Q: The target is hypoxanthine phosphoribosyltransferase from the Microgenomates group: MSAERIPQDGINREILIMEEDIAKRVQELADQISVDHKGENPLFVGILKGSFIFLGDLVRKLDPDLQAEVDFMAVSSYDGTRSSRQPKIGKDLNTDIKDRHVIVVEDIVDTGYSFDTLLRILAARNPASLKTCALVSKPARREVDVPIDYLGFTIPDNWVEGYGMDTDEKNRGLPDIVFRKT

The starting minibinder has 64 residues: QKLKFREVTDEQLEKAKKILKKYNVKDFDDDNKLLEEKFSEDSEAYIIFLRAFLALRRQGKLKF

The predicted pose of the binder on its target:
Amino acid sequence: MSAERIPQDGINREILIMEEDIAKRVQELADQISVDHKGENPLFVGILKGSFIFLGDLVRKLDPDLQAEVDFMAVSSYDGTRSSRQPKIGKDLNTDIKDRHVIVVEDIVDTGYSFDTLLRILAARNPASLKTCALVSKPARREVDVPIDYLGFTIPDNWVEGYGMDTDEKNRGLPDIVFRKT
Amino acid sequence: QKLKFREVTDEQLEKAKKILKKYNVKDFDDDNKLLEEKFSEDSEAYIIFLRAFLALRRQGKLKF
């Protein structure tokens, strides 16, 4: 097995999902999406920053005849204030999505609130279709029922890092999904 | 620090095979649903089953 290293910080971590299992699952998702969206010229919308590795690996595995396009959004969290406040879009799309077949790509869905809000914003822009793809789901944390049309892995309620997912901007580059034991 | 992957035991692997058969798991989405429905309250059992499931796939012992 490959030995990943991180700086000592006193936190007990283990590899949860190995790089090779991620790659196999991402290929399976790419194959499913390629079949389902044939002829649609889909636009993949990656949610920065966490989705960037997953999105990159996913789009490289698609059938090239799909002619998939890529754009990105960065949206600040809306946790804790549900009343009148809107999330802030730090980077919006460069692409007009009206009448496009859109696939939103996230790294992790836990409570579902951020994802639900994002999907409502995008739906209001009248895409031809709006589908969702997430690398991981934490159903134990789920508070809002959101559709995940293409799901990589269901994982336990543990803090995870790697493959784009961070702690304080660090560890995004780990090739495996790593979890905290305590 | 050095990150480690904990291998599953043969006993854990055989138990996972029985569970997959019991619930008629036919694809990856079935396994994702099973993890959500049956393992949500026991994180250690969750991790063991997930690792065993992925190991069975690597060994070519599942059709998906």
């Amino acid at each position: 097995m490959s030995a990943e290293r991180i700086p000592q910080d006193g936190i007990n971590r283990e590899i949860l999902i190995m790089e090779e299992d991620i790659a196999k699952r991402v290929q399976e998702l790419a194959d499913q999406i390629s079949v389902d969206h044939k002829g649609e010229n889909p636009l993949f919308v990656g949610i920065l920053k966490g989705s960037f590795i997953f999105l990159g690996d996913l789009v490289r595995k698609l059938d090239p005849d799909l002619q998939a396009e890529v754009d990105f959004m960065a949206v600040s969290s809306y946790d804790g204030t549900r009343s009148s406040r809107q999330p802030k879009i730090g980077k919006d799309l460069n692409t007009d999505i009206k009448d496009r077949h859109v696939i939103v790509v996230e790294d992790i869905v836990d409570t579902g609130y951020s994802f639900d809000t994002l999907l409502r914003i995008l739906a209001a822009r009248n895409p031809a279709s709006l589908k969702t793809c997430a690398l991981v789901s934490k159903p134990a944390r789920r508070e809002v029922d959101v559709p995940i049309d293409y799901l990589g892995f269901t994982i336990p309620d543990n803090w995870v890092e790697g493959y784009g997912m961070d702690t304080d901007e660090k560890n995004r580059g780990l090739p495996d999904i790593v979890f905290r034991k305590t | 620090q050095k990150l480690k992957f904990r291998e599953v035991t043969d006993e854990q692997l055989e138990k996972a095979k029985k569970i997959l058969k019991k619930y008629n798991v036919k694809d990856f989405d079935d396994d994702n649903k099973l993890l959500e429905e049956k393992f949500s309250e026991d994180s250690e059992a969750y991790i063991i089953f997930l690792r065993a499931f992925l190991a069975l796939r690597r060994q070519g012992k599942l059709k998906f």

Where do they meet?

A: The binder's N-terminal loop runs along the target strand around Ile15. Its second helix meets target Arg25 and Leu151 through Thr154, while its third covers target Leu16, Ile17 and Pro156. All structures and binding effects here are computed estimates, untested by experiment. Each step edits the incumbent, the best binder so far.

Q: Would Q1R + R51H hurt how this binder sticks?

A: Yes, it's predicted to hurt badly. Binder Gln1 hydrogen-bonds to target Ile6, Asp9 and Ile11, whereas Arg1 bonds only to target Gln8. In the third helix, His51 gives up arginine's salt bridge to target Glu14 and moves its hydrogen bond from the Ile15 backbone to Leu16.

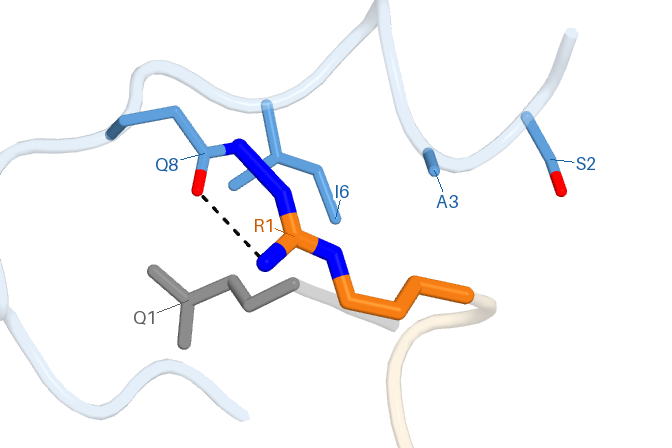
Q1R near target Ile6 and Gln8, with the old side chain overlaid in gray, the new one orange and target residues blue. Only one of the repeated predictions is pictured each time, with dashes for its possible hydrogen bonds; the text counts only contacts that most of the models share.

Q: Judge L3A + K4Y + I47L + L54V: does binding drop?

A: Yes, predicted binding drops sharply, with no reliable placement of the binder. Binder Leu3 normally nestles against target Ile15, Leu174 and Val178, Ile47 against target Leu16 and Phe179, and Leu54 against target Ile17. Shrinking or reshaping all three may loosen the hydrophobic fit.

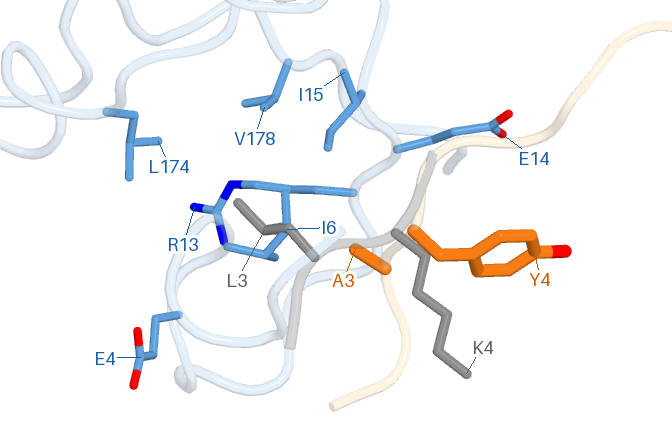
L3A and K4Y beside target Ile15, Leu174 and Val178.

Q: Does S40T + R51H hold onto the target as well as before?

A: Yes, about as well in the model, so the incumbent stays. Binder Thr40, in a loop, just grazes target Ala140. His51 again loses the bridge to target Glu14, which suggests that this bridge is dispensable here.

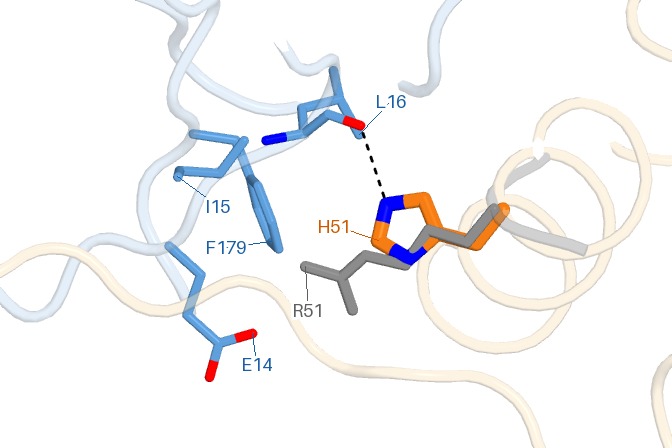
R51H near target Glu14, Ile15 and Leu16.

Q: Should L3G + F28M + K38R + Y46Q go into affinity maturation?

A: Optional; predicted binding is about level, and the edits aren't kept. Binder Gly3 sheds most of leucine's packing, and Gln46 retains only target Pro156, losing tyrosine's hydrogen bonds. Met28 preserves phenylalanine's contacts with target Arg25 and Phe153, and binder Arg38 has no lasting partner. A new hydrogen bond from binder Asp29 to target Gln32 may offset some losses.

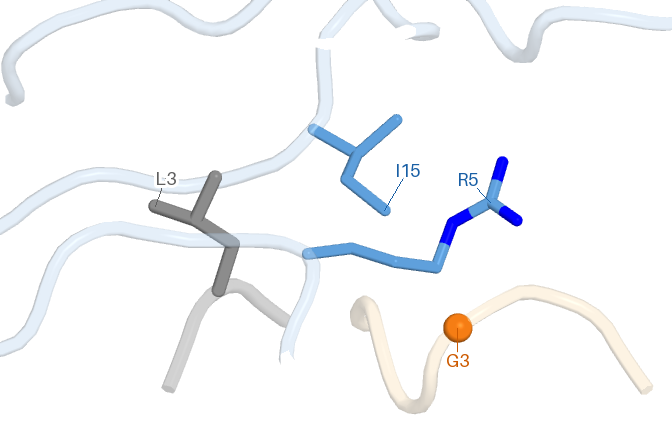
L3G, overlaid near target Arg5 and Ile15.

Q: Would Q1M + V25A hurt binding?

A: Yes, it's predicted to hurt greatly, leaving the bound arrangement uncertain. Methionine cannot reproduce the side-chain hydrogen bonds of binder Gln1. Binder Val25 sits in a loop without a stable target contact, so any effect there may be on the fold.

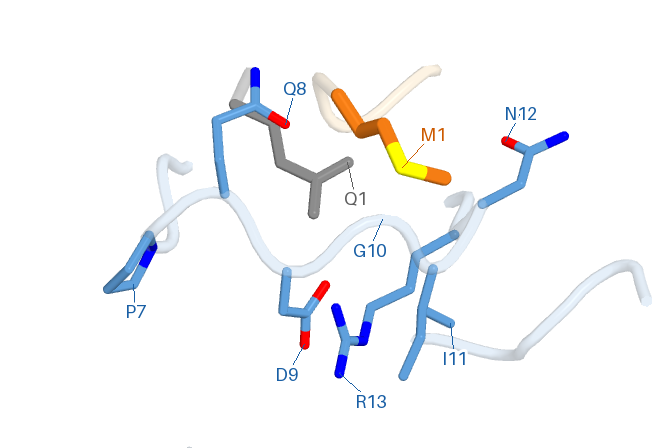
Q1M, superimposed on the earlier pose near target Gln8, Asp9 and Ile11.

Q: Judge K2S + L35F + E36D + L54R: does binding fall?

A: Yes, it's expected to fall steeply, and no convincing complex emerges. Binder Arg54 puts a charge where leucine meets hydrophobic target Ile17, while Asp36 shortens the side chain resting on target Pro139. Either could matter, as could the other two edits.

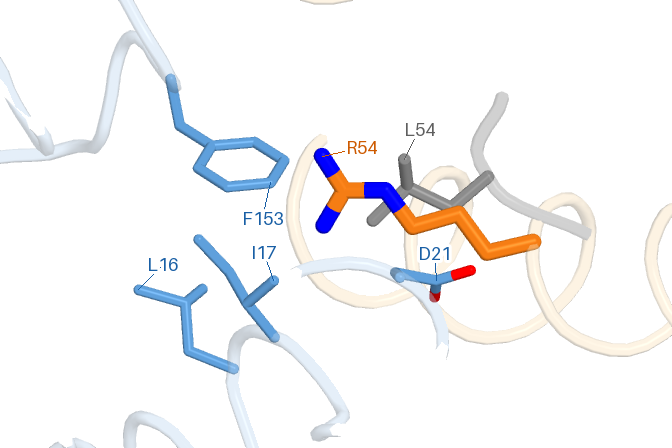
L54R near target Ile17, Asp21 and Phe153.

Q: Does Q1R + L3G + K4P + R51K still hold on as well?

A: Yes, roughly as well by prediction, leaving the incumbent in place. Binder Gly3 loses packing, but Arg1 finds target Met18 and a salt bridge to Asp176, perhaps compensating. Pro4 keeps the backbone hydrogen bond with target Ile15, and Lys51, still positive, keeps the bridge to target Glu14.

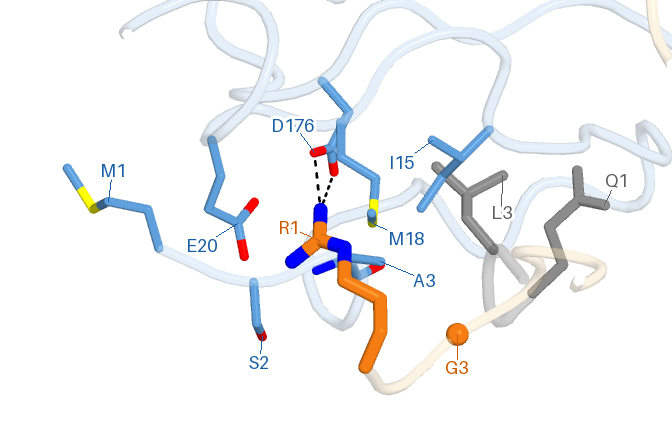
Q1R and L3G, overlaid near target Ile15, Met18 and Asp176.

Q: Should F5Y + L54Y be carried forward?

A: No; the pair seems to undermine modeled binding severely. Binder Tyr5 keeps phenylalanine's contacts with target Ile15 and Met18. Tyr54 adds target Phe153 to leucine's partners, but neighboring binder Leu50 loses target Leu16. The bulkier ring may disturb how the third helix sits.

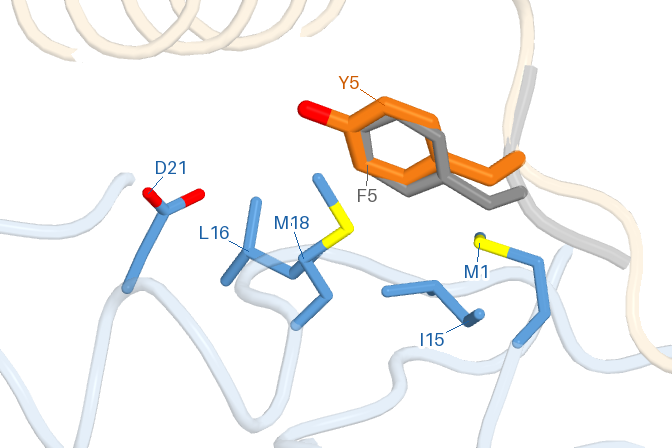
F5Y beside target Ile15 and Met18.

Q: Would F28D + Y46E weaken the binder's grip?

A: Yes, a large loss is predicted, with no dependable docking. Binder Phe28 normally lies against target Arg25 and Phe153, and Tyr46 against target Thr154 through Pro156. Replacing both rings with carboxylates probably sacrifices packing and brings in charges that are costly to bury.

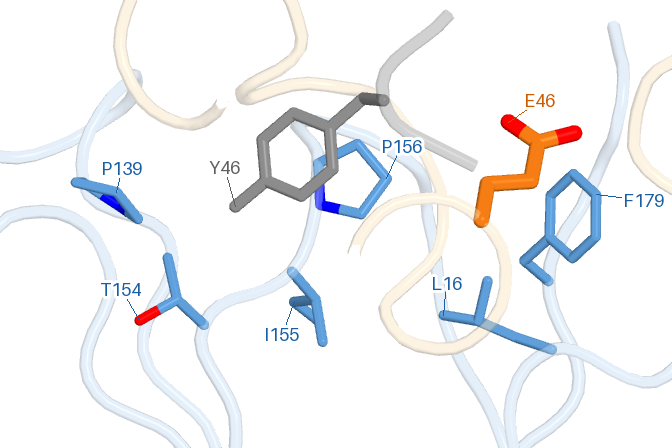
Y46E, superimposed on the earlier pose near target Thr154, Ile155 and Pro156.

Q: Judge K4L + F5L + E7D + R51M: does binding drop?

A: Yes, the computed drop is large. Binder Leu4 and Leu5 keep their predecessors' partners, and Asp7 remains unengaged. Met51 trades arginine's polar bonds for packing against target Phe179. Binder Gln1 and Leu3 also lose backbone hydrogen bonds, so a loosened N-terminal loop may contribute.

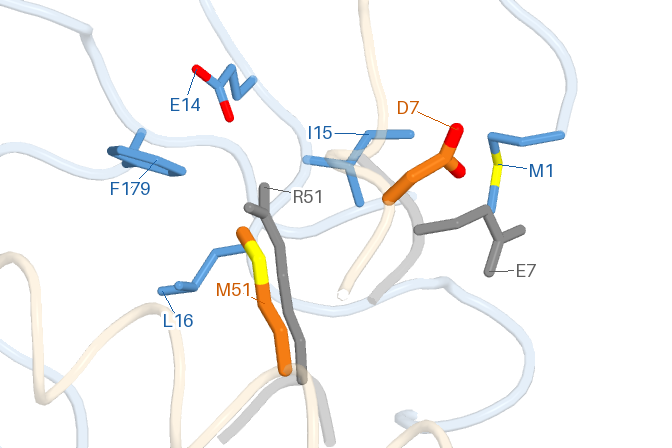
R51M and E7D with target Glu14, Ile15 and Phe179.

Q: Does F28L + L35D + E36M + R51D hold on as well as the incumbent?

A: No, it's predicted to hold far less well, and its position is unresolved. Binder Asp51 would face target Glu14 with a like charge, plausibly turning attraction into repulsion. The other edits alter the second helix where it meets target Phe153, Thr154 and Pro139, so the blame may be shared.

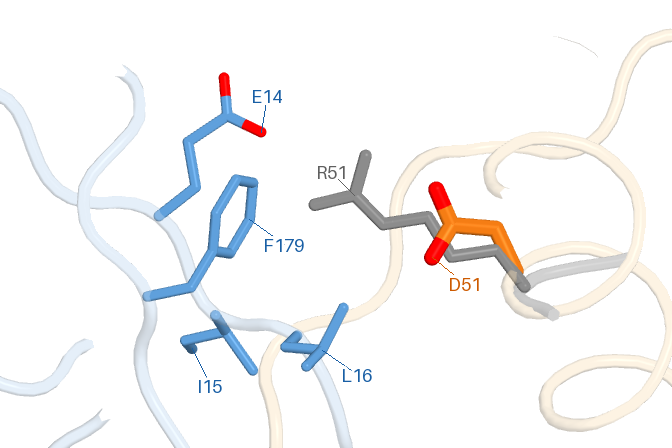
R51D, superimposed on the earlier pose near target Glu14 and Phe179.

Q: Should F5I + E7K + N32I + S43R go into affinity maturation?

A: No; it seems to erode predicted binding heavily, with no trustworthy binding mode. Binder Asn32 hydrogen-bonds to the target backbone at Gly152 and Thr154, which isoleucine's side chain cannot do. Binder Ser43, bonded to target Asn158, also becomes much larger. Neither change is tested alone.

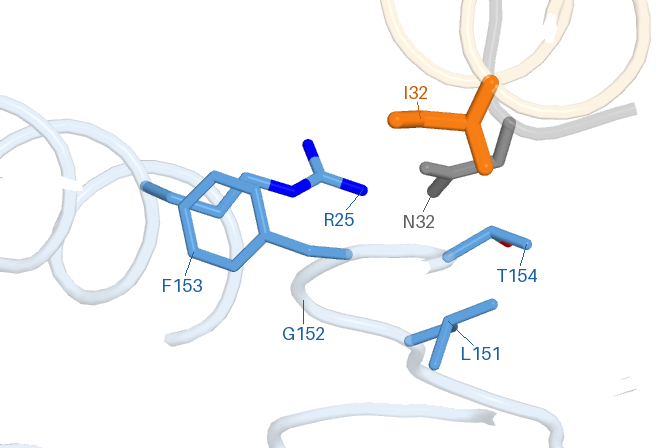
N32I beside target Gly152, Phe153 and Thr154.

Q: Would Q1R + L3R + Y46Q + R57W hurt how it sticks?

A: Yes, it's predicted to hurt a great deal. The binder shifts, with Arg1 bridging to target Glu19 and Arg3 to target Glu20 and Asp176. Trp57 packs broadly but forfeits arginine's salt bridge to target Glu28, while binder positions 3 and 46 lose packing. New contacts apparently don't guarantee a better fit.

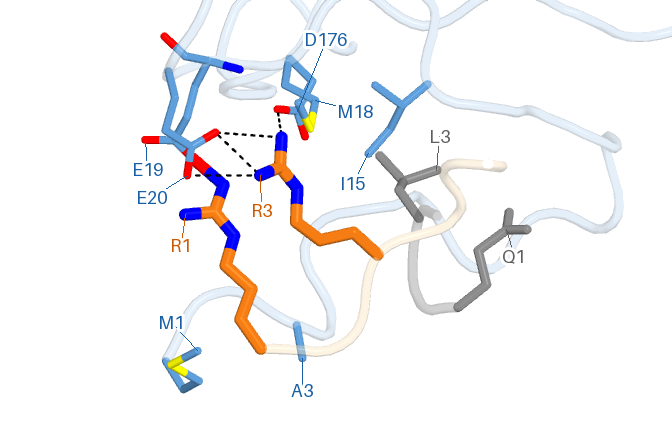
L3R and Q1R, overlaid near target Glu19, Glu20 and Asp176.

Q: Judge E36A + Y46V + L54F + R57P: does binding decline?

A: Yes, modeled binding plunges, and the binder has no clear placement. Binder Pro57 removes the charge that pairs with target Glu28 and may distort the third helix. Ala36 and Val46 offer less reach toward target Pro139 and Pro156, while Phe54 adds bulk beside target Ile17.

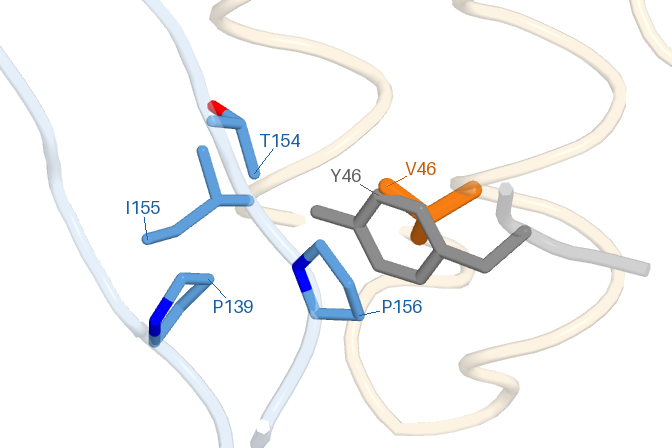
Y46V near target Thr154, Ile155 and Pro156.

Q: Does L3F + Y46F still hold onto the target as well?

A: Yes, and even better by prediction, so it becomes the incumbent. Binder Phe3 rests against target Arg5 and Ile15, fewer partners than leucine has. Phe46 keeps the ring against target Thr154, Ile155 and Pro156 without tyrosine's hydrogen bonds, suggesting that the hydroxyl is unnecessary. The contacts don't explain the gain or show which edit supplies it.

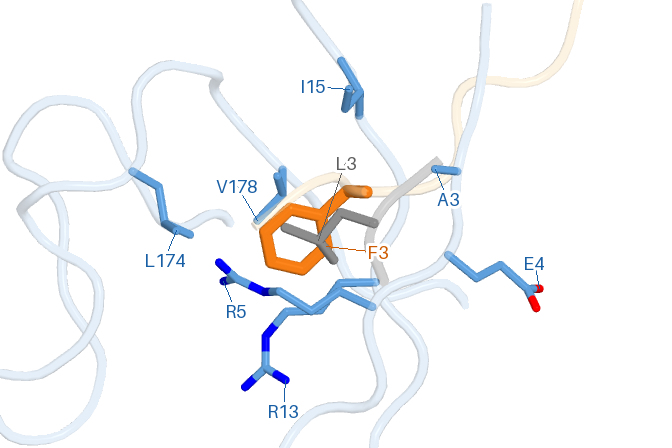
L3F near target Arg5, Ile15 and Val178.

Q: Should F3V + N32I + L54A + R57H be added to that?

A: No; it's expected to undermine binding badly, and no credible complex forms. Binder Ile32 again lacks the amide that bonds to the target backbone. Val3 and Ala54 offer less surface to target Ile15 and Ile17, and mostly neutral His57 is a poor salt-bridge partner for target Glu28. These losses may add up.

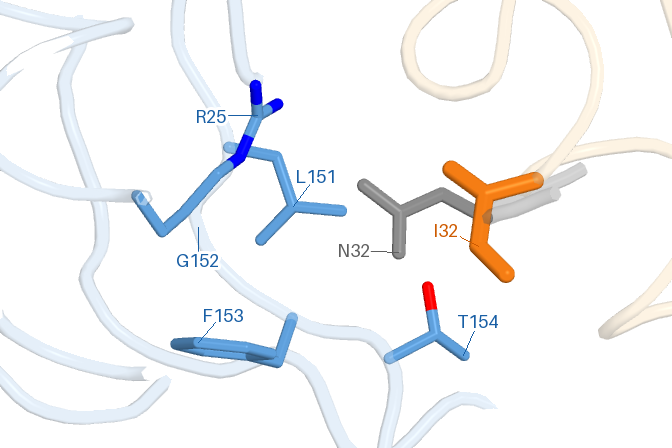
N32I, superimposed on the earlier pose near target Gly152 and Thr154.

Q: Would Q1R + F5Y + K15E + S40T hurt binding?

A: No, it's actually predicted to help, and all four edits are kept. Binder Gln1 has no stable partner in the incumbent, whereas Arg1 lies against target Ile15 and Met18 and bridges to Glu20 and Asp176. Thr40 packs against target Pro139, which serine only brushes. Tyr5 retains target Ile15 and Met18, and binder Glu15 stays off the interface. The salt bridges may contribute, though Q1R also appears in level and much weaker variants, so context seems to matter.

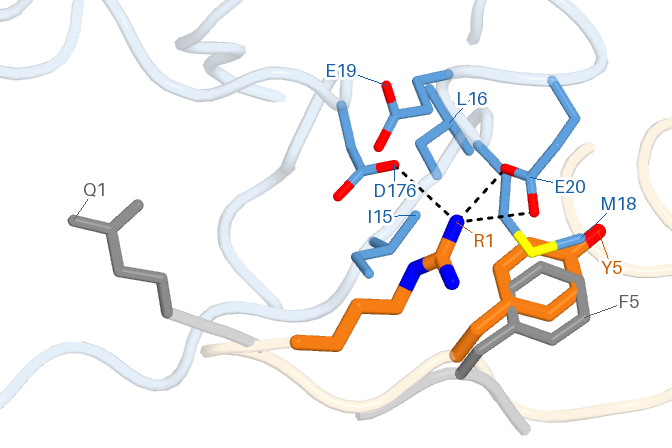
Q1R and F5Y, overlaid near target Met18, Glu20 and Asp176.

Q: Which design comes out best overall?

A: The one carrying Q1R + L3F + F5Y + K15E + S40T + Y46F: RKFKYREVTDEQLEEAKKILKKYNVKDFDDDNKLLEEKFTEDSEAFIIFLRAFLALRRQGKLKF

It is predicted to bind far better than the start, with a confidently modeled interface. In this complex, binder Phe3 settles against target Arg13, Ile15, Leu174 and Val178.

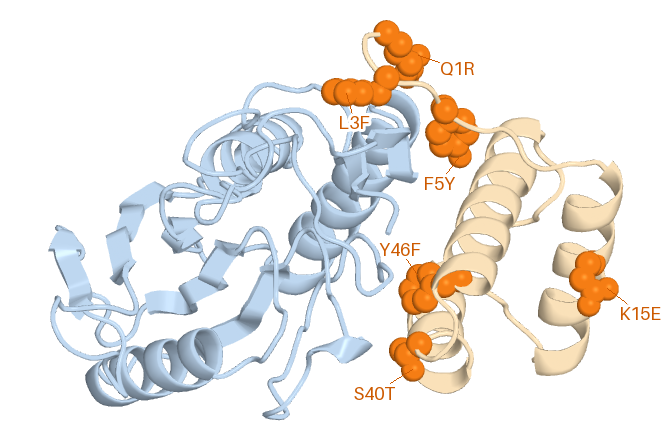
The final complex, with the target pale blue, the binder pale orange and side chains that differ from the start as orange spheres.

Q: So what does this target want from a binder?

A: In the binder's N-terminal loop, the predictions favor Arg1 reaching target Glu20 and Asp176, aromatic rings at positions 3 and 5 around target Ile15, and a backbone hydrogen bond from position 4 to that same residue.

In the second helix, they favor a sizable nonpolar residue at 28 against target Phe153, Asn32 bonded to the target backbone, and Glu36 beside target Pro139. In the third, they favor Phe46, Ile47, Leu50 and Leu54 over the hydrophobic patch of target Leu16, Ile17 and Pro156. Around that patch, binder Arg51, Arg57 and Arg58 pair with target Glu14, Glu28 and Asp21, although lysine or histidine can be tolerated at 51.

They disfavor acidic residues at binder positions 28, 46 and 51, and every variant that replaces Asn32, Glu36, Leu54 or Arg57 fares much worse. Because the edits always come in groups, these preferences are inferences about individual positions.